Side-chain changes in a minibinder against Alt a 7

The target is the minor allergen Alt a 7 from Alternaria alternata.

Target sequence: MAPKIAIVYYSMYGHIKKMADAELKGIQEAGGDAKLFQVAETLPQEVLDKMYAPPKDSSVPVLEDPAVLEEFDGILFGIPTRYGNFPAQFKTFWDKTGKQWQQGAFWGKYAGVFVSTGTLGGGQETTAITSMSTLVDHGFIYVPLGYKTAFSMLANLDEVHGGSPWGAGTFSAGDGSRQPSELELNIAQAQGKAFYEAVAKAHQ

Starting binder sequence: SNVLESLETFADYRYDPDAEDEVVADFAEEALEDFREALPGNPEAEELLEEGEEILEEIQKGDLSEEELQELLDELAEVIFDIFAVFKKEQ

A model of the two together, with the target as the first chain:
Amino acid sequence: MAPKIAIVYYSMYGHIKKMADAELKGIQEAGGDAKLFQVAETLPQEVLDKMYAPPKDSSVPVLEDPAVLEEFDGILFGIPTRYGNFPAQFKTFWDKTGKQWQQGAFWGKYAGVFVSTGTLGGGQETTAITSMSTLVDHGFIYVPLGYKTAFSMLANLDEVHGGSPWGAGTFSAGDGSRQPSELELNIAQAQGKAFYEAVAKAHQ
Amino acid sequence: SNVLESLETFADYRYDPDAEDEVVADFAEEALEDFREALPGNPEAEELLEEGEEILEEIQKGDLSEEELQELLDELAEVIFDIFAVFKKEQ
Repeated sequence: MAPKIAIVYYSMYGHIKKMADAELKGIQEAGGDAKLFQVAETLPQEVLDKMYAPPKDSSVPVLEDPAVLEEFDGILFGIPTRYGNFPAQFKTFWDKTGKQWQQGAFWGKYAGVFVSTGTLGGGQETTAITSMSTLVDHGFIYVPLGYKTAFSMLANLDEVHGGSPWGAGTFSAGDGSRQPSELELNIAQAQGKAFYEAVAKAHQ
Repeated sequence: SNVLESLETFADYRYDPDAEDEVVADFAEEALEDFREALPGNPEAEELLEEGEEILEEIQKGDLSEEELQELLDELAEVIFDIFAVFKKEQ
């Protein structure tokens, strides 16, 4: 049976959303499909307006209830970094998962991450590593990007790019002005493809 | 330093009802420092930065009622959002 995949993200200015779309494209390239979710916003709309945040993508359902994730076999988490860890919106989502934790509802599901930071050295690997403590508490099985399918792209030193063997990544610049590069989107697509293939193999 | 990351962090803490006010003020100070680095020589930004620093000094004096502290934090947030508006205009 084909595995069910979710992509769960938070994105204020759209960088992680673009990466999530590339992950979906990779899953589809592998012959699968995925359902996108965004975690709930915690800031009032008045504050978002003062921060010049673009509107959320209304075509992507807001993930309020963690029980929605119980039907999925694999989940890719898209994380804009806050000090080497999840943003407040993601932590608010995780704070709702006490029932799932107690019941082991996520035990044995597959997880991977993709990330954004403002700058090079801004904690992309750190964010992936620190987010794993939350995933481990729930009993997720981590699926890395690794090097097998992405080595030439991850090893490219001719242009600046995000990503690591932990997962795909993008740099948004300190002011958010940099959009994900073609190389970064290709790495995310490779991650989505490899993730689906790994989860599908485990579910045969 | 990332102007957006410090702004986003400040906003998340300011509008979290469980956040400690001293932590909110610390992130406000960090945001002001990042804006100072991002807007060198901008006279509108310098005026707003001076205003923000004066508010922080008032908070740091202590001896404030809860209502007085919340009002100063609101004023500080307004200054920070005004500086960000200057920053966006420079883009």

All structures and changes in binding described here come from a computational model that evaluates predicted interfaces, and none is measured.

1. The first variant makes L4M and E5L in the binder's first helix. L4 rests against target Y13 and D175 and shares a backbone hydrogen bond with G174, while E5 hydrogen-bonds to the backbone of target Y83. Predicted affinity is higher, and both mutations are carried forward. M4 keeps the contacts of the leucine, and L5 trades its hydrogen bond for packing against target R82 and Y83; binder E30 also loses a hydrogen bond to Y83. Covering this surface with a nonpolar side chain may cost less than burying a carboxylate, although the effects of the two mutations cannot be separated.

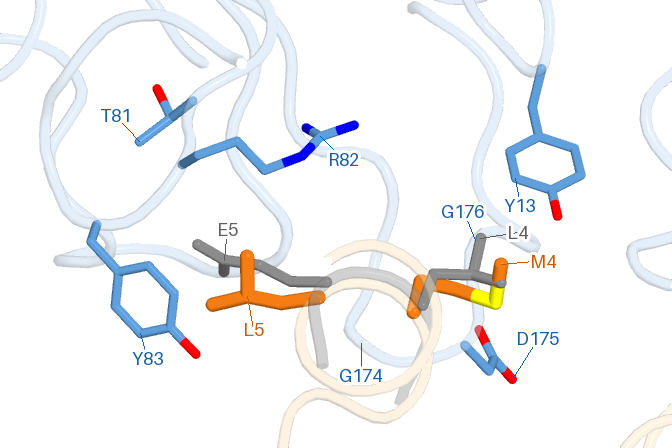
L4M and E5L, with old side chains in gray, new ones in orange and target residues, including Y13, R82, Y83, G174 and D175, in blue. Only one of the repeated predictions is pictured each time, with dashes for its possible hydrogen bonds; only those that persist from model to model count as bonds in the text.

2. T9I, Y15W and F81N alter binder helices 1 and 4. T9 lies against target Y83, Y15 against target L43, P44 and V47, and F81 against target K50 and M51. The combination is predicted to impair binding severely and is dropped. The model cannot place this binder reliably, so its new contacts are unknown. Tryptophan may be too bulky at position 15, or asparagine too small and polar to replace the ring at 81, and a cost from T9I is also possible.

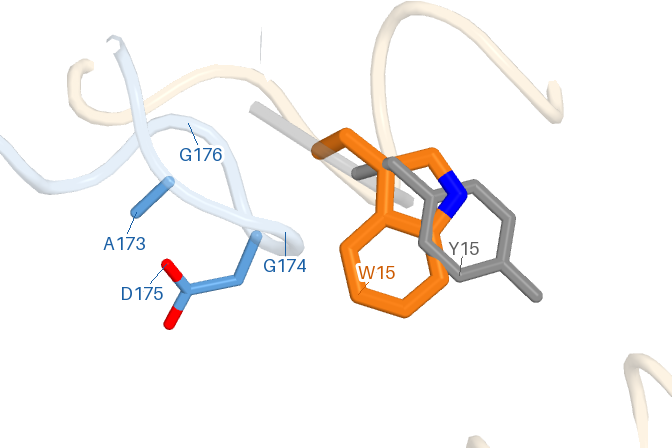
Y15W, with the earlier binder superimposed on the new pose and target A173, G174, D175 and G176 drawn.

3. This variant combines E8Y, T9V and K88T. Binder E8 forms a salt bridge with target R82 and touches M12 and Y13, while T9 and K88 meet target Y83 and Y52, respectively. Predicted affinity is lower than for the best design so far, which stays in place. Y8 retains the packing and reaches target M51, a contact that binder F81 loses, and V9 and T88 keep their tyrosine partners. The missing salt bridge is a plausible cause, since a neutral ring cannot balance the charge of arginine.

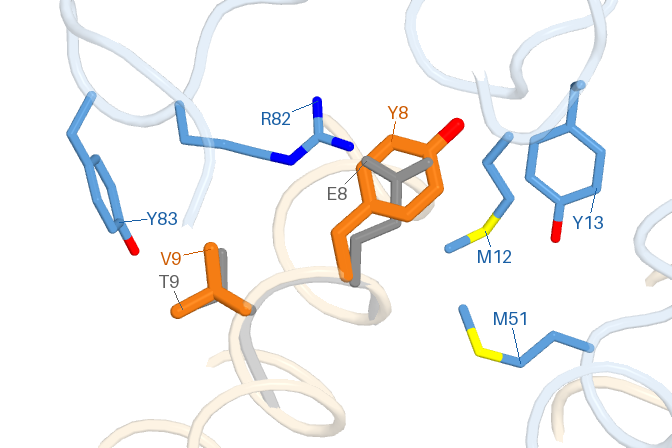
E8Y and T9V beside target M12, Y13, M51, R82 and Y83.

4. S1N, Y15L and F84V are tried together. Binder S1 only grazes target G174, whereas Y15 covers target L43, P44 and V47, and F84 sits against target M51 and Y52. Predicted affinity is far lower, and none of the mutations is kept. No dependable bound arrangement emerges. Two aromatic rings have given way to smaller aliphatic groups, which suggests that hydrophobic character may be insufficient here without the size to reach the target.

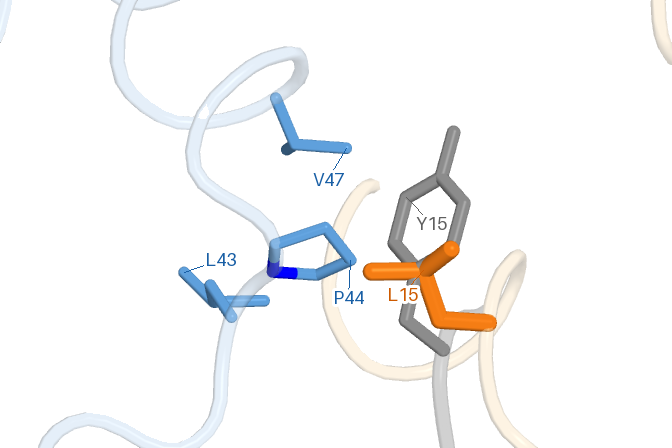
Y15L with target L43, P44 and V47.

5. D21L and E33D change two residues of binder helix 2 that have no consistent contact with the target. Predicted affinity is essentially unchanged, and the variant is set aside. Neither new side chain engages the target, which probably explains the tolerance. Binder L5 and E8 lose packing against target R82, and D12 against target A88, without an evident net cost.

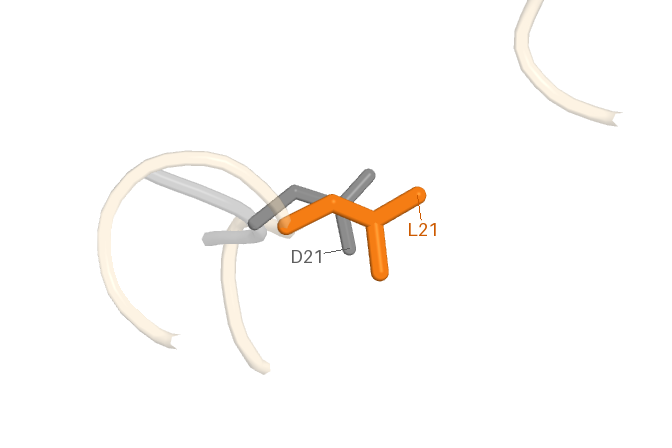
D21L, with no target residue near enough to be shown.

6. R14K replaces an arginine of binder helix 1 that makes no lasting contact with the target. The mutation is predicted to improve binding slightly and joins the best design so far. K14 keeps the positive charge and likewise has no regular target partner, so the contacts do not explain this small gain.

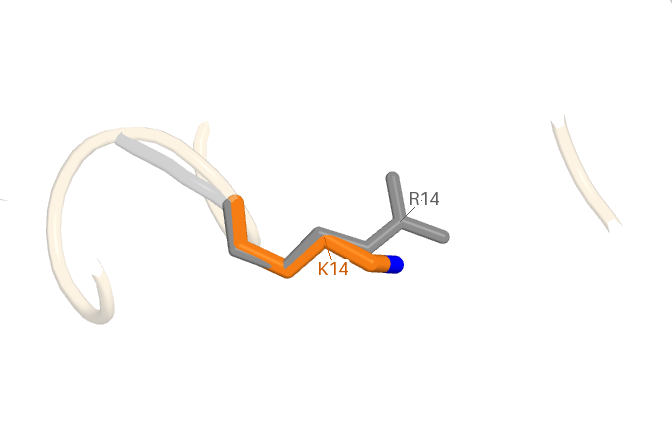
R14K, with no target residue within drawing distance.

7. The next variant pairs M4N with Q91E. Binder M4 lies against target Y13 and D175 and bonds to G174 through its backbone, and the terminal Q91 hydrogen-bonds to both the side chain and backbone of target D175. A much lower predicted affinity rules the pair out. N4 keeps the G174 bond and adds one to the backbone of D175, but it no longer touches Y13. E91 brings a negative charge close to D175, and binder L5 and E8 lose packing against target R82. Lost nonpolar contact and charge repulsion could each contribute, apparently outweighing the contacts gained.

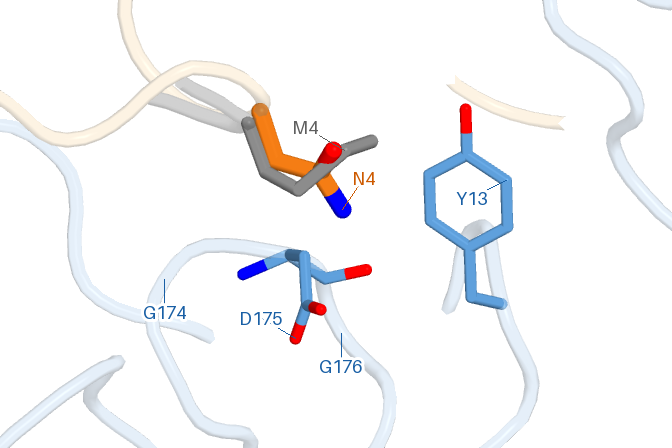
M4N near target Y13, G174, D175 and G176.

8. V3N, T9N and K88Y come next. Binder V3 shares a backbone hydrogen bond with target G174, T9 touches target Y83, and K88 touches target Y52. Predicted affinity stays about level, so the mutations are not adopted. N9 and Y88 keep the same partners, but N3 only brushes the target, and the backbone bonds from positions 3 and 4 to G174 disappear. Binder S1 and N2 instead hydrogen-bond to target T119 and G118, respectively, an alternative attachment that may offset the loss.

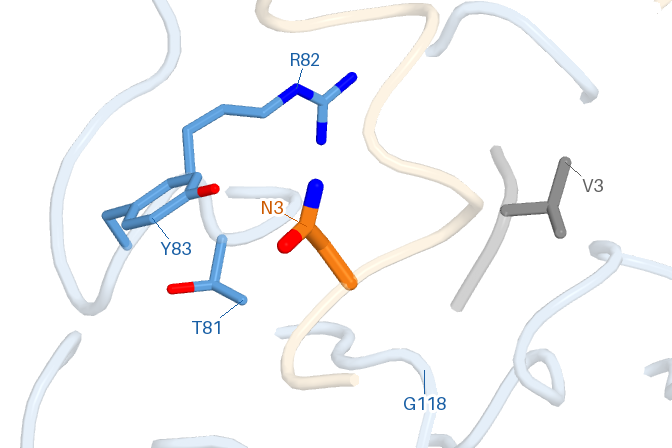
V3N, with the earlier binder overlaid on the new pose beside target T81, R82, Y83 and G118.

9. D12H is combined with A85M. Binder D12 rests against target A88 and hydrogen-bonds to Q89, and binder A85 lies against target Y52. Together they are predicted to impair binding greatly, and both are discarded. The model finds no convincing placement for the variant. A histidine ring may be a poor substitute for the carboxylate beside Q89, or methionine may crowd Y52 where alanine fits.

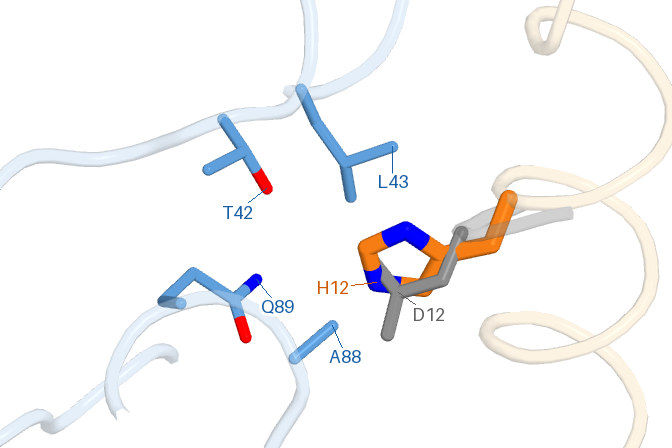
D12H with target T42, L43, A88 and Q89.

10. T9K and D12W alter neighboring turns of binder helix 1, where T9 meets target Y83 and D12 meets target A88 and Q89. Predicted affinity falls far below that of the best design so far, which is retained. The bound geometry is too uncertain to assign contacts. Both variants with a ring at position 12 fare badly, hinting that the site prefers a slender, acidic side chain. Each includes another mutation, however, and here K9 might be repelled by target R82.

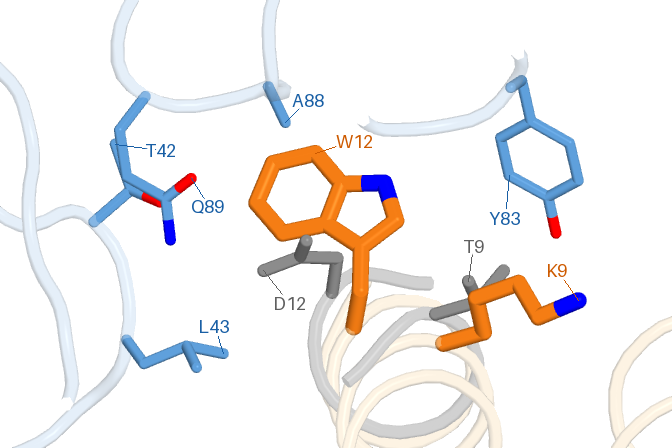
D12W and T9K with target T42, L43, Y83, A88 and Q89.

11. S1N is now made alone, at the binder terminus that skims target G174. There is no appreciable change in predicted affinity, and serine stays. N1 makes the same marginal contact, with small rearrangements elsewhere. This points to Y15L, F84V or both as the likely source of the large loss in variant 4.

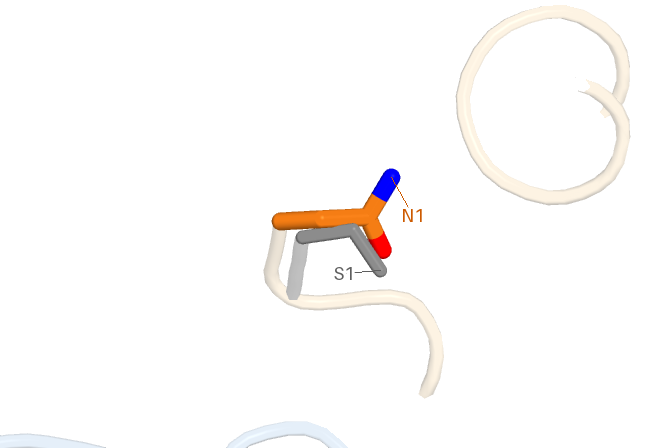
S1N, with no target residue close enough to appear.

12. D12E, F27Y and E78N span three binder helices. D12 contacts target A88 and Q89, F27 lightly touches target Y83, and E78 forms a salt bridge with target K50. The set is predicted to improve binding, and all three mutations are carried forward. E12 preserves the A88 contact and Q89 hydrogen bond while adding a salt bridge to target R82, probably because glutamate reaches one methylene farther. Y27 settles against Y83, whereas N78 gives up the K50 salt bridge and binder Q91 loses its hydrogen bonds to target D175. The gains around R82 and Y83 seem to outweigh these losses, though no single mutation can take the credit.

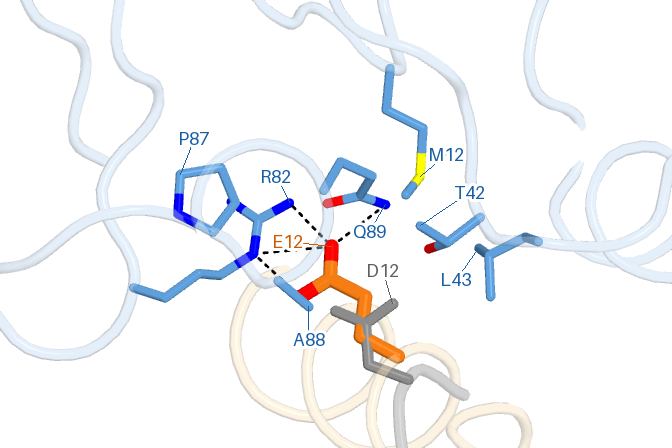
D12E among target M12, T42, L43, R82, P87, A88 and Q89.

13. This variant carries D16N, D21K and E30D. Binder D16 and D21 have no stable target partners, while E30 hydrogen-bonds to target Y83 in the best design so far. Predicted affinity is lower, and the variant is not kept. None of the new side chains holds a target contact, and D30 is presumably too short to reach Y83. Elsewhere, binder V3 loses its bond to target G174, E8 loses packing against target Y13 and R82, and E12 gains a hydrogen bond to target T42 but approaches the like-charged E41. The penalty may therefore reflect a wider shift of the interface.

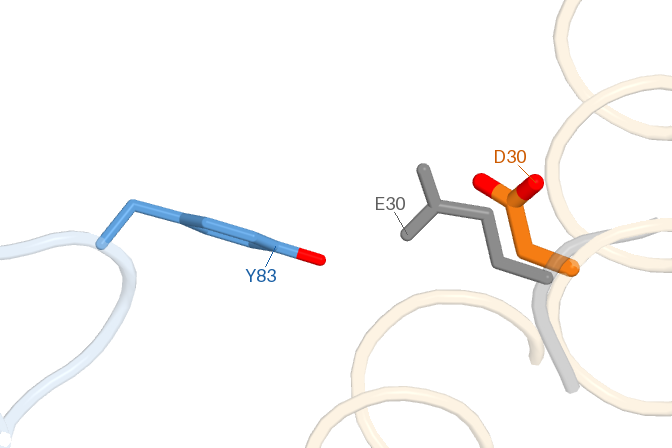
E30D and target Y83.

14. Y27L changes only the binder tyrosine in helix 2 that lies against target Y83. It is predicted to impair binding, so tyrosine is retained. L27 makes no persistent target contact, and a regained hydrogen bond from binder Q91 to target D175 does not make up the difference. Leucine probably lacks the reach and flat face needed to meet Y83. This supports a role for Y27, without showing how much F27Y contributes to variant 12.

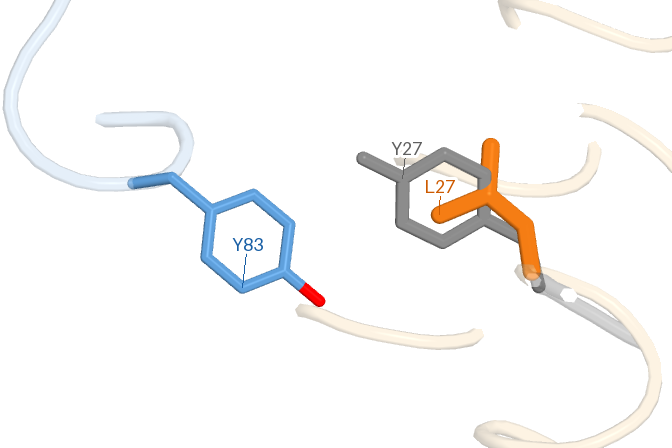
Y27L and target Y83.

The best design overall is variant 12, which carries L4M, E5L, D12E, R14K, F27Y and E78N. Its predicted affinity is far higher than that of the starting binder, and its interface is modelled with confidence.

Final binder sequence: SNVMLSLETFAEYKYDPDAEDEVVADYAEEALEDFREALPGNPEAEELLEEGEEILEEIQKGDLSEEELQELLDELANVIFDIFAVFKKEQ

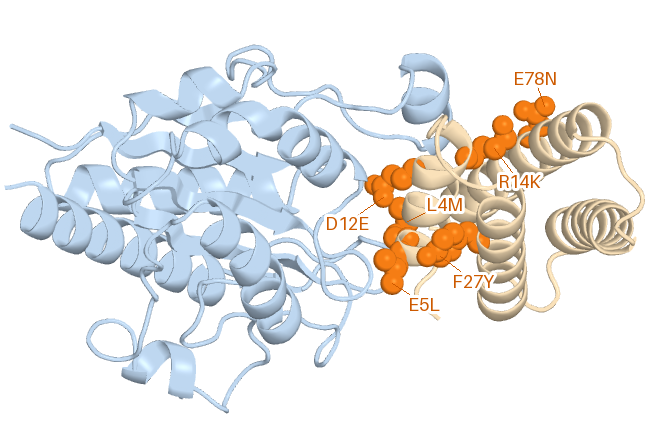
The final complex, with the target in pale blue, the binder in pale orange and side chains that differ from the start as orange spheres.

The predictions favor a binder that surrounds target R82 and Y83 with complementary charge and close packing. Glutamates at binder positions 8 and 12 pair with R82, and E12 also hydrogen-bonds to target Q89. Around Y83, the favored arrangement has leucine at binder position 5, tyrosine at 27, a small residue such as threonine at 9, and a glutamate at 30 long enough to form a hydrogen bond.

On either side, the favored interface relies largely on nonpolar contact. Binder position 4 suits a side chain such as methionine against target Y13, while the backbone at positions 3 and 4 bonds to target G174. Binder aromatics Y15, F81 and F84, together with L7 and A11, cover the target patch formed by L43, P44, V47, M51 and Y52. The salt bridge to target K50 appears dispensable.

The predictions argue against leucine at binder position 27. More tentatively, because these mutations occur only in combinations, they also disfavor rings at 8 or 12, a short polar residue at 4, a shorter acid at 30, replacing Y15, shrinking F81 or F84, and placing a negative charge beside target D175.